# Tuning a helical minibinder against ribosomal protein bL21

A leucine on one strand of the target sat among four side chains of the starting binder, more than met any other residue of the site. The target was bL21, a protein of the bacterial large ribosomal subunit, and the binder was an 88-residue minibinder. All structures and binding effects here were computed rather than measured, so they could be mistaken.

Target sequence: MYAVVKTGGKQYRVSAGTKIKVEQLPVDVGAEVTLDQVLMIAEDGSVKLGTPLLSGAAVKAKVLSQGRGDKVNIFKMRRRKHYRKSQGHRQNFTELEITGIAG

Starting binder: GLEEARRLVLEIKREVERMRDGEDVPERIYKRLTRVLKPLVRAHLERFAGVFLVMQAAIPDAKEAGEPPFTREEFIELLDEVLRKIGQ

Folding the sequences together gives this model.
């Protein structure tokens, strides 16, 4: 069973136990958060598709850490001579562990 | 099946190709593609889920930005990707 959730303008395919880094959320480490922009849920033999979002679906996660954006994508952008634009955006991130999928 | 989907996507593509460069694709047209894609995703999940999700995620992004989700050129790229997946 997995879901595809949208947060911070990006999509993540997740199952319970998956860890992801998302656009910063204003919550404390250890808190539970709910991601409610669910595009799809797939479970053995069936799929629920949002058009665009599934009403009533939610993904629960625990906040593992809060951090500042690393330069992982920036390495690519520096190769492209960045500058600049990417630099308007040093993004803080929130690391989440997915604890459950409902929907 | 896949042959019917190909025919429907080509019909959509012909209509979009008649639009002007940079014109925004109206909702009735991009919803036609959604209707073609849903059964394809149900029957061939891994093959079509990616292109379907790209399409569906763009809609709330565009609403947040106060913009239509697809220009003609962006939508033709999407249609061509769907056709490529059908040909696999």
């Amino acid at each position: 069973m997995y879901a595809v959730v949208k947060t911070g303008g990006k999509q993540y395919r997740v199952s319970a136990g998956t860890k992801i880094k998302v656009e910063q959320l204003p919550v404390d480490v250890g808190a539970e958060v709910t991601l409610d922009q669910v595009l799809m849920i797939a479970e053995d033999g069936s799929v629920k598709l949002g058009t665009p979002l599934l009403s009533g679906a939610a993904v629960k996660a625990k906040v593992l850490s809060q951090g500042r954006g690393d330069k992982v994508n920036i390495f690519k952008m520096r190769r492209r001579k960045h500058y600049r634009k990417s630099q308007g955006h040093r993004q803080n991130f929130t690391e989440l562990e997915i604890t459950g999928i409902a929907g | 099946g896949l042959e019917e989907a190909r025919r429907l996507v080509l019909e959509i593509k012909r209509e979009v190709e008649r639009m002007r460069d940079g014109e925004d694709v109206p909702e009735r047209i991009y919803k036609r593609l959604t209707r073609v894609l849903k059964p394809l995703v149900r029957a061939h999940l891994e093959r079509f889920a990616g292109v379907f999700l790209v399409m569906q995620a763009a809609i709330p992004d565009a609403k947040e930005a106060g913009e239509p989700p697809f220009t003609r050129e962006e939508f033709i790229e999407l249609l061509d990707e769907v056709l490529r997946k059908i040909g696999q």

That leucine was target L49, which led into a loop carrying G50, T51, P52 and L53. Other target strands presented hydrophobic V4, L39 and M40 alongside polar K6 and Q11. The binder covered this surface with its second and third helices. Each step made one mutation in the running best, initially the starting design, and was judged against it.

## Around target L49, K6 and the P52 loop

Step 1 was V41I, and with it present, the binder's predicted hold on the target loosened greatly. Binder V41, in helix 2, had rested against target L49, whereas the isoleucine variant could not be placed on the target with confidence. Isoleucine keeps valine's branching and adds just one carbon, so the likely reading was that this spot had little room to spare. Valine stayed.

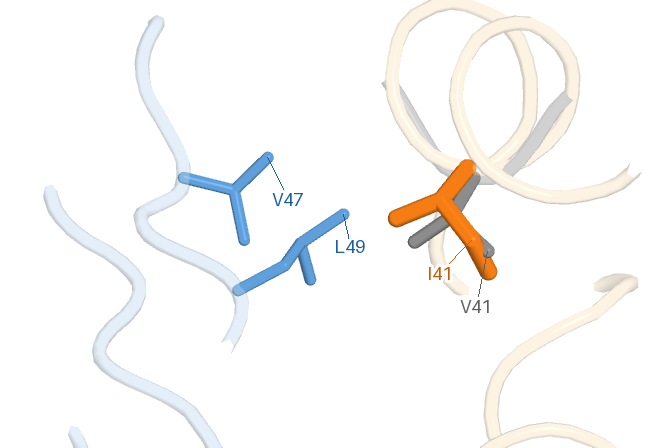
V41I overlaid on the earlier design's pose, with the old side chain in gray, the new one in orange, and target V47 and L49 in blue. Dashes in these pictures mark polar contacts in a single prediction; the text goes by what most predictions agree on, which may be fewer bonds.

The step 2 mutant, D61Y, was classified as strongly reducing predicted affinity. Binder D61, in helix 3, had formed a salt bridge with target K6, and with tyrosine there no reliable complex emerged. A large neutral ring cannot balance a lysine's charge as a carboxylate does. The lost charge, the added bulk or both could have been responsible, and the mutation was dropped.

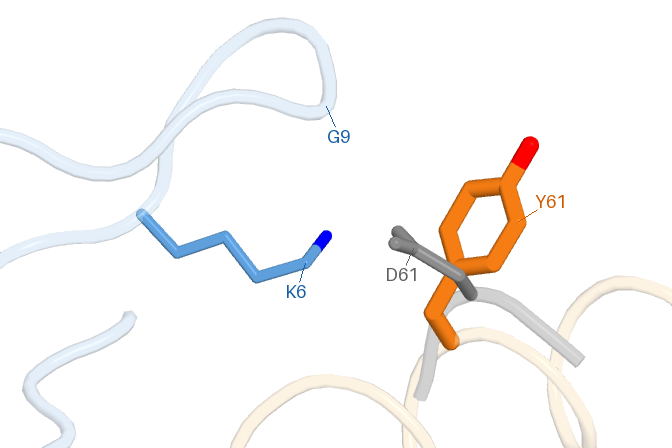
D61Y superimposed on the earlier pose, beside target K6 and G9.

Following Q56L in step 3, the target was predicted to be bound far worse than by the running best. Binder Q56, in helix 3, had lain against target P52. Leucine might seem a natural partner for a proline ring, yet the variant had no convincing binding position. Perhaps glutamine's polar tip suited the nearby loop backbone better than a forked hydrocarbon did. Glutamine was retained.

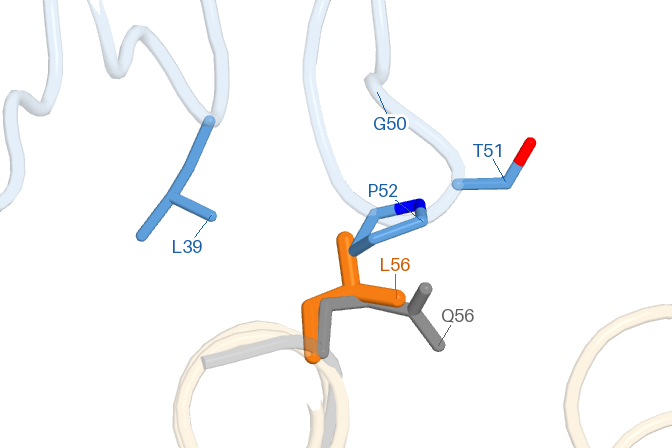
Q56L laid over the earlier pose, with target L39, G50, T51 and P52.

Step 4 swapped in K38F, and the modelled binder ended up binding much like the running best. Both lysine and phenylalanine at this helix 2 position leaned on target L49 and T51, suggesting that lysine had been contributing its hydrocarbon stem more than its charge. Elsewhere, binder Q56 gained a hydrogen bond to the backbone of target G50, while binder T34 lost touch with target T51. With no net advantage, K38F was not carried forward.

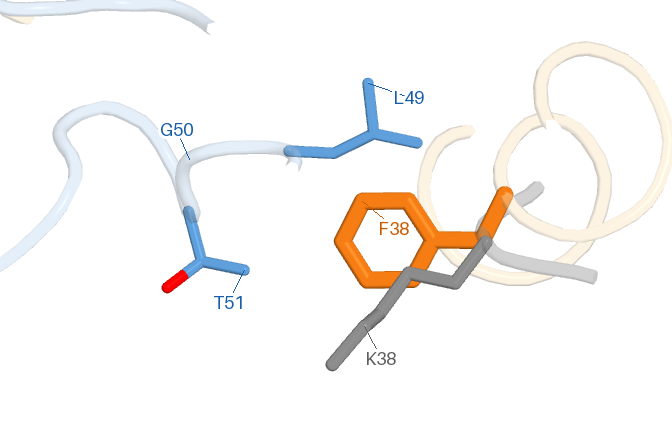
K38F next to target L49, G50 and T51.

Step 5 brought V41A, which badly hurt predicted binding. The contact between binder V41 and target L49 gave way to a complex too uncertain to interpret. Alanine was presumably too short to cover the leucine. Taken with V41I, this pointed to a narrow size preference, since both a larger and a smaller hydrophobic residue fared poorly. The starting design remained the running best.

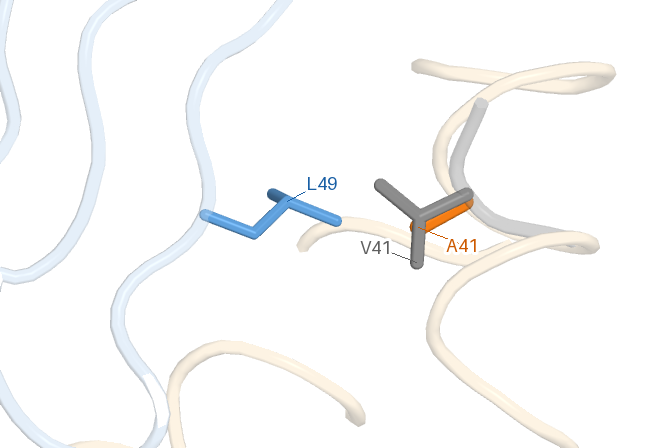
V41A placed on the earlier pose, facing target L49.

In step 6, F52V left the binder, by prediction, holding the target far less tightly. Binder F52 had reached target L49 from helix 3, and the valine variant produced no trustworthy arrangement of the two chains. Valine lacks the ring's reach and breadth and is less comfortable in a helix, either of which could explain the loss. The mutation was discarded.

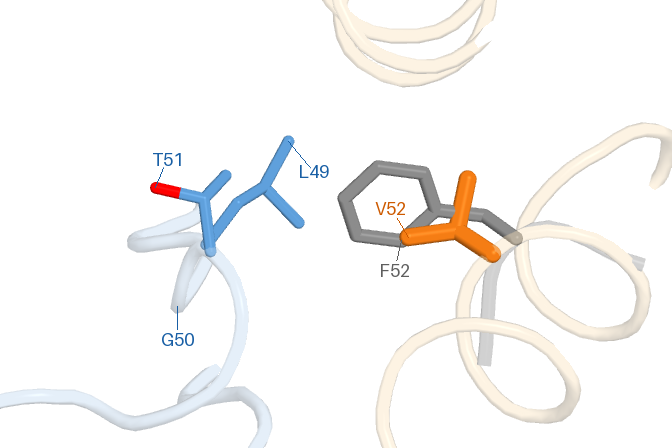
F52V overlaid on the earlier pose, with target L49, G50 and T51.

## Helix 3 and the target's strands

Step 7 was A57G, and once it was present, the binder's predicted hold tightened greatly. Binder A57 had pressed against target K6 and Q11, while glycine only grazed those two and L39. Meanwhile, the backbone of binder L53, one helical turn away, gained a hydrogen bond to target Q11.

Glycine usually costs a helix some stability, but here removing a methyl group plausibly let the helix settle close enough to make that bond. A side chain that touches the target can also be in its way. The A57G variant became the running best.

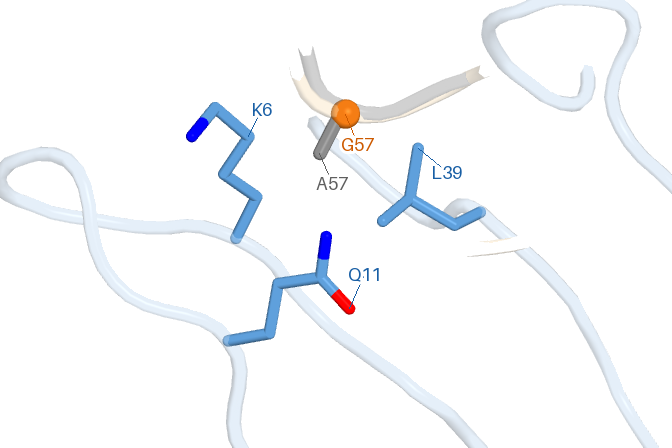
A57G with target K6, Q11 and L39.

The step 8 mutant, E46M, fell into the affinity-reducing class in the predictions. Binder E46 had formed a salt bridge with target R13 in the starting design, but in the running best it only brushed Y2 and R13. Methionine found no lasting partner, the binder shifted, and binder R42 lost its contact with target L49. Even a loose attraction between glutamate and arginine may have helped to orient the binder, and E46 was kept.

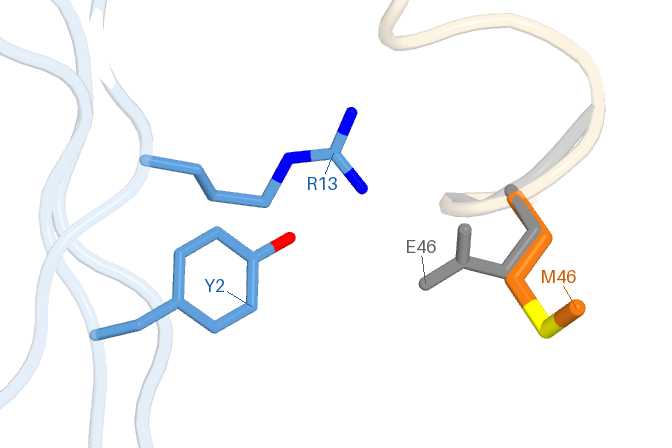
E46M near target Y2 and R13.

Following F52V in step 9, now on the A57G background, the target was expected to be bound far worse than by the running best. Binder F52 had still been lying against target L49, and its replacement again left the binding position unresolved. Whatever the glycine had gained evidently could not make up for the missing ring, so phenylalanine stayed.

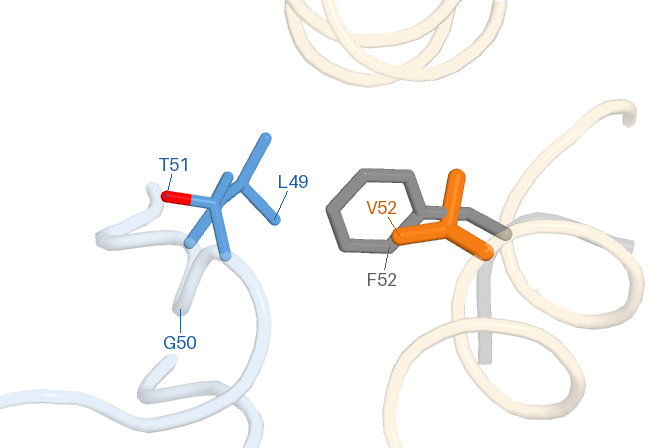
F52V superimposed on the earlier design's pose, beside target L49, G50 and T51.

Step 10 swapped in L53R, and the design ended up a much weaker predicted binder. Binder L53 had nestled among target V4, L39 and M40 while its backbone bonded to Q11. The arginine variant gave no dependable model of the complex. A long, charged side chain was probably a poor match for this hydrophobic patch, where it would have to shed water with no acidic partner among those residues. Leucine was retained.

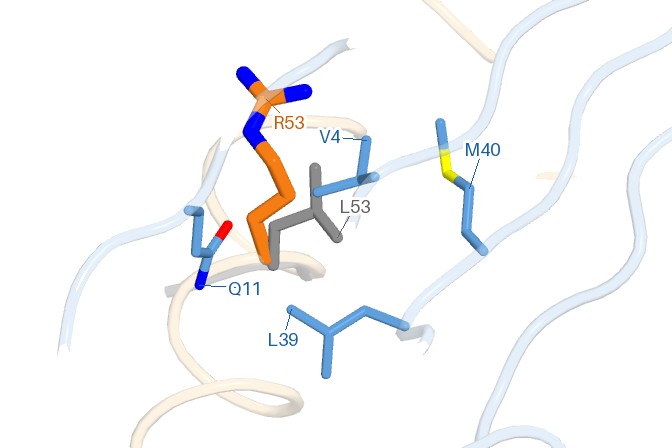
Binder L53R laid over the earlier pose, with target V4, Q11, L39 and M40.

Step 11 turned to V54E, which helped predicted binding. Neither valine nor glutamate at this helix 3 position touched the target consistently, so the contacts did not explain the gain. Glutamate generally suits helices and water better than valine does, which made an indirect benefit possible but unproven. The running best now carried V54E/A57G.

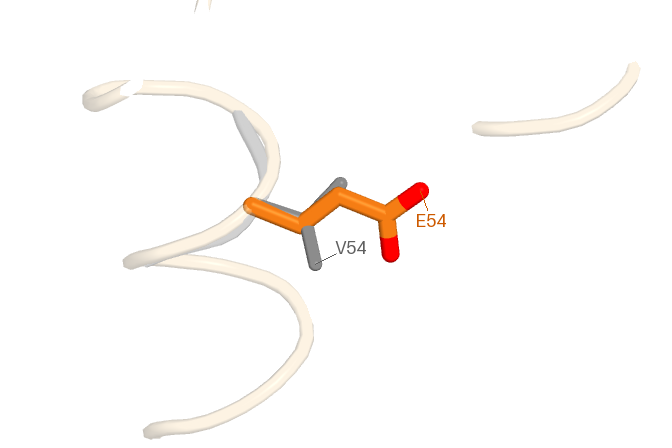
V54E on the binder, with no target residue near enough to be drawn.

## The target's loops at T51, P52 and Q37

In step 12, Q56N probably left the binder holding the target less tightly, going by the prediction. Like glutamine, asparagine touched target P52, and it added a hydrogen bond to the backbone of target G50. However, binder T34 lost its contact with target T51, and binder L45 came away from target M40. The shorter amide may have made its bond at the expense of the fit elsewhere. Together with Q56L, this suggested that both length and polarity mattered, and glutamine stayed.

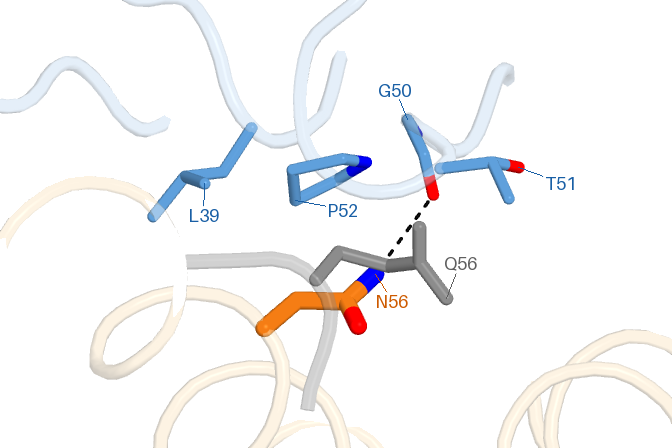
Q56N with target L39, G50, T51 and P52.

Step 13 was T34N, and with it in place, the binder's computed hold loosened. Both side chains at this helix 2 position touched target T51. The variant even added contacts, from binder F52 and Q56 to target T51 and from binder P60 to target K6, so the contacts offered no clear reason for the decline. Threonine's methyl group may simply have fitted better than an amide. T34N was set aside.

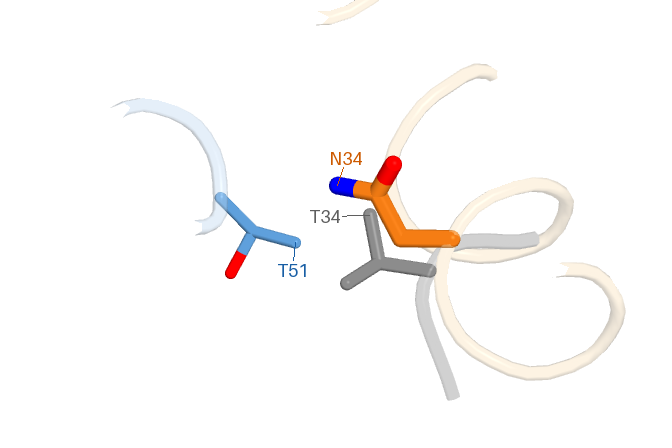
T34N beside target T51.

The step 14 mutant, P60V, was classified as enhancing predicted affinity. In the running best, binder P60 had touched target P52 and L53. Valine kept both and also reached target K6, while binder E64 gained a hydrogen bond to target Q37.

Valine could have filled the space between the loop and the lysine's stem more fully. It also restored the backbone NH that proline lacks, which may have regularized helix 3 and positioned E64 a turn further along. The running best became V54E/A57G/P60V.

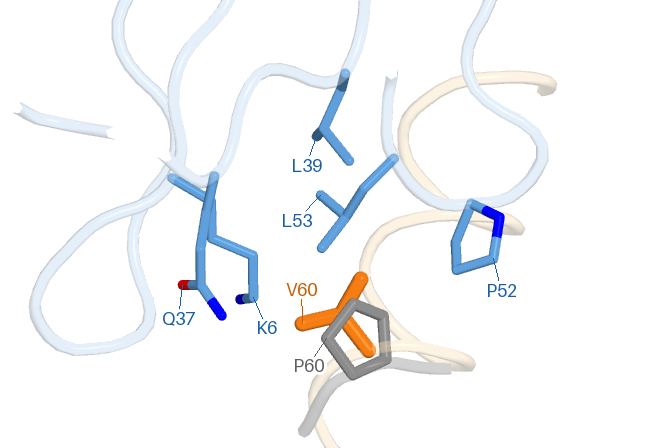
P60V among target K6, Q37, L39, P52 and L53.

Following E64D in step 15, the target was predicted to be bound about as well as by the running best. Aspartate preserved the hydrogen bond to target Q37 despite being one carbon shorter, and binder R42 picked up a contact with target L49. This end of the interface seemed to accept either acid, and glutamate was left in place.

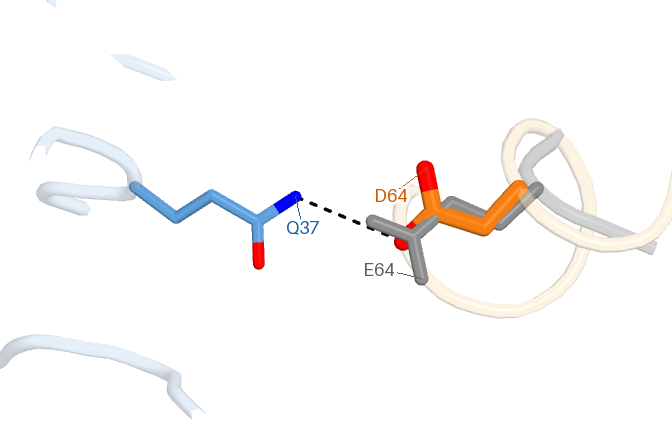
E64D next to target Q37.

## Along binder helices 2 and 3

Step 16 swapped in Y30W, and the binder ended up with much the same predicted binding as the running best. Neither aromatic residue at this helix 2 position made a persistent contact with the target. The larger ring apparently had nothing extra to cover, and it was not adopted.

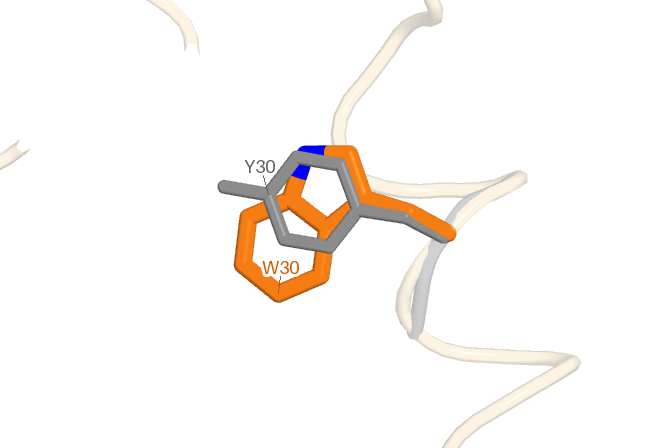
Y30W with the old binder laid onto the new pose, and no target residue close enough to show.

Step 17 concerned G50P in the binder, which left predicted binding essentially unchanged. Neither residue engaged the target steadily, although binder R42 again gained a contact with target L49. Proline often disrupts a helix, so the local backbone in this early stretch of helix 3 may already have had a shape that could accommodate it. The running best kept its glycine.

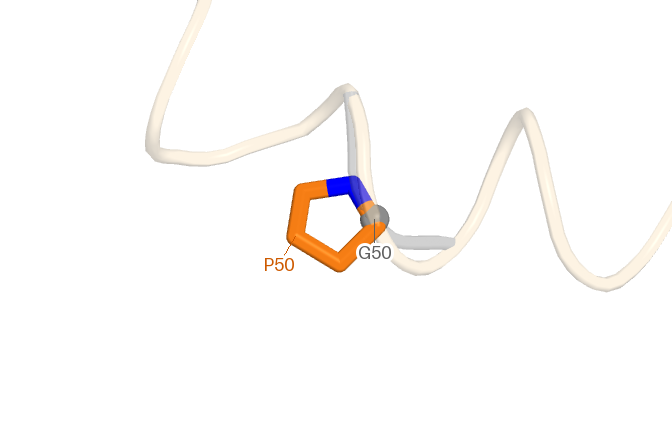
Binder G50P, with no target residue within drawing range.

In step 18, V60I probably left the binder holding the target about as tightly, as modelled. Isoleucine retained valine's contacts with target K6, P52 and L53 and added L39, to no clear benefit. The same substitution had been very costly at binder position 41, suggesting that position 60 had more room. Valine was kept.

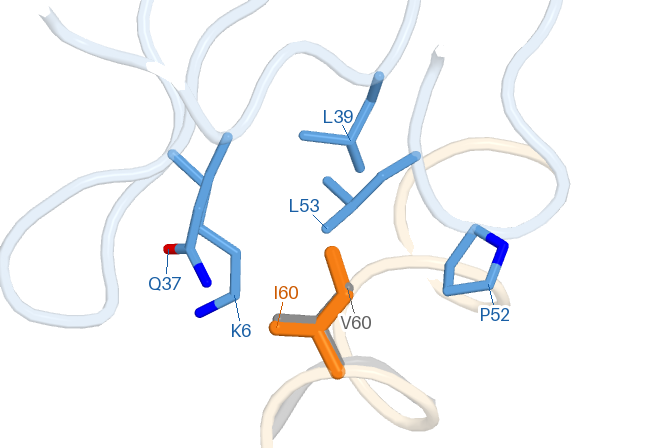
V60I with target K6, Q37, L39, P52 and L53.

## The interface as a whole

The best design of the series was V54E/A57G/P60V. It ranked far above the start in predicted binding, and its interface was modelled with confidence.

Final binder: GLEEARRLVLEIKREVERMRDGEDVPERIYKRLTRVLKPLVRAHLERFAGVFLEMQGAIVDAKEAGEPPFTREEFIELLDEVLRKIGQ

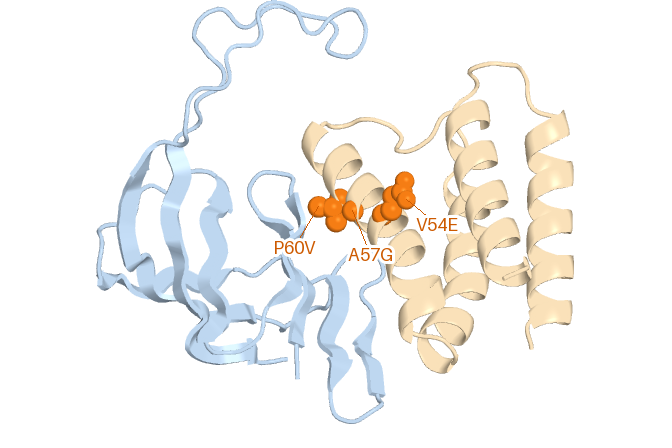
The whole final complex, with the target in pale blue, the binder in pale orange, and the side chains changed by V54E/A57G/P60V as orange spheres.

The predictions favored a close hydrophobic fit around target L49, with valine at binder position 41, phenylalanine at 52, and either lysine or phenylalanine at 38. At the patch formed by target V4, L39 and M40, they strongly preferred leucine to arginine at binder position 53. Glycine was favored at binder position 57, apparently leaving room for target Q11 to reach the helix backbone.

Along the target's loop, the preferred binder residues were threonine at 34, glutamine at 56, and valine or isoleucine at 60. Acidic side chains suited the polar surroundings, with binder D61 paired to target K6 and either acid at 64 bonded to target Q37. Glutamate was also favored at binder positions 46 and 54, for less certain reasons. Binder K31, R42, L45 and I59 contacted the target too, but were never varied.

The changes to avoid, on these predictions, were resizing binder V41, shrinking F52, putting a charged arginine at 53, making Q56 shorter or hydrophobic, and trading the D61 salt bridge for an aromatic ring. Extra contacts alone were a poor guide, since the largest predicted gain came from removing a single methyl group.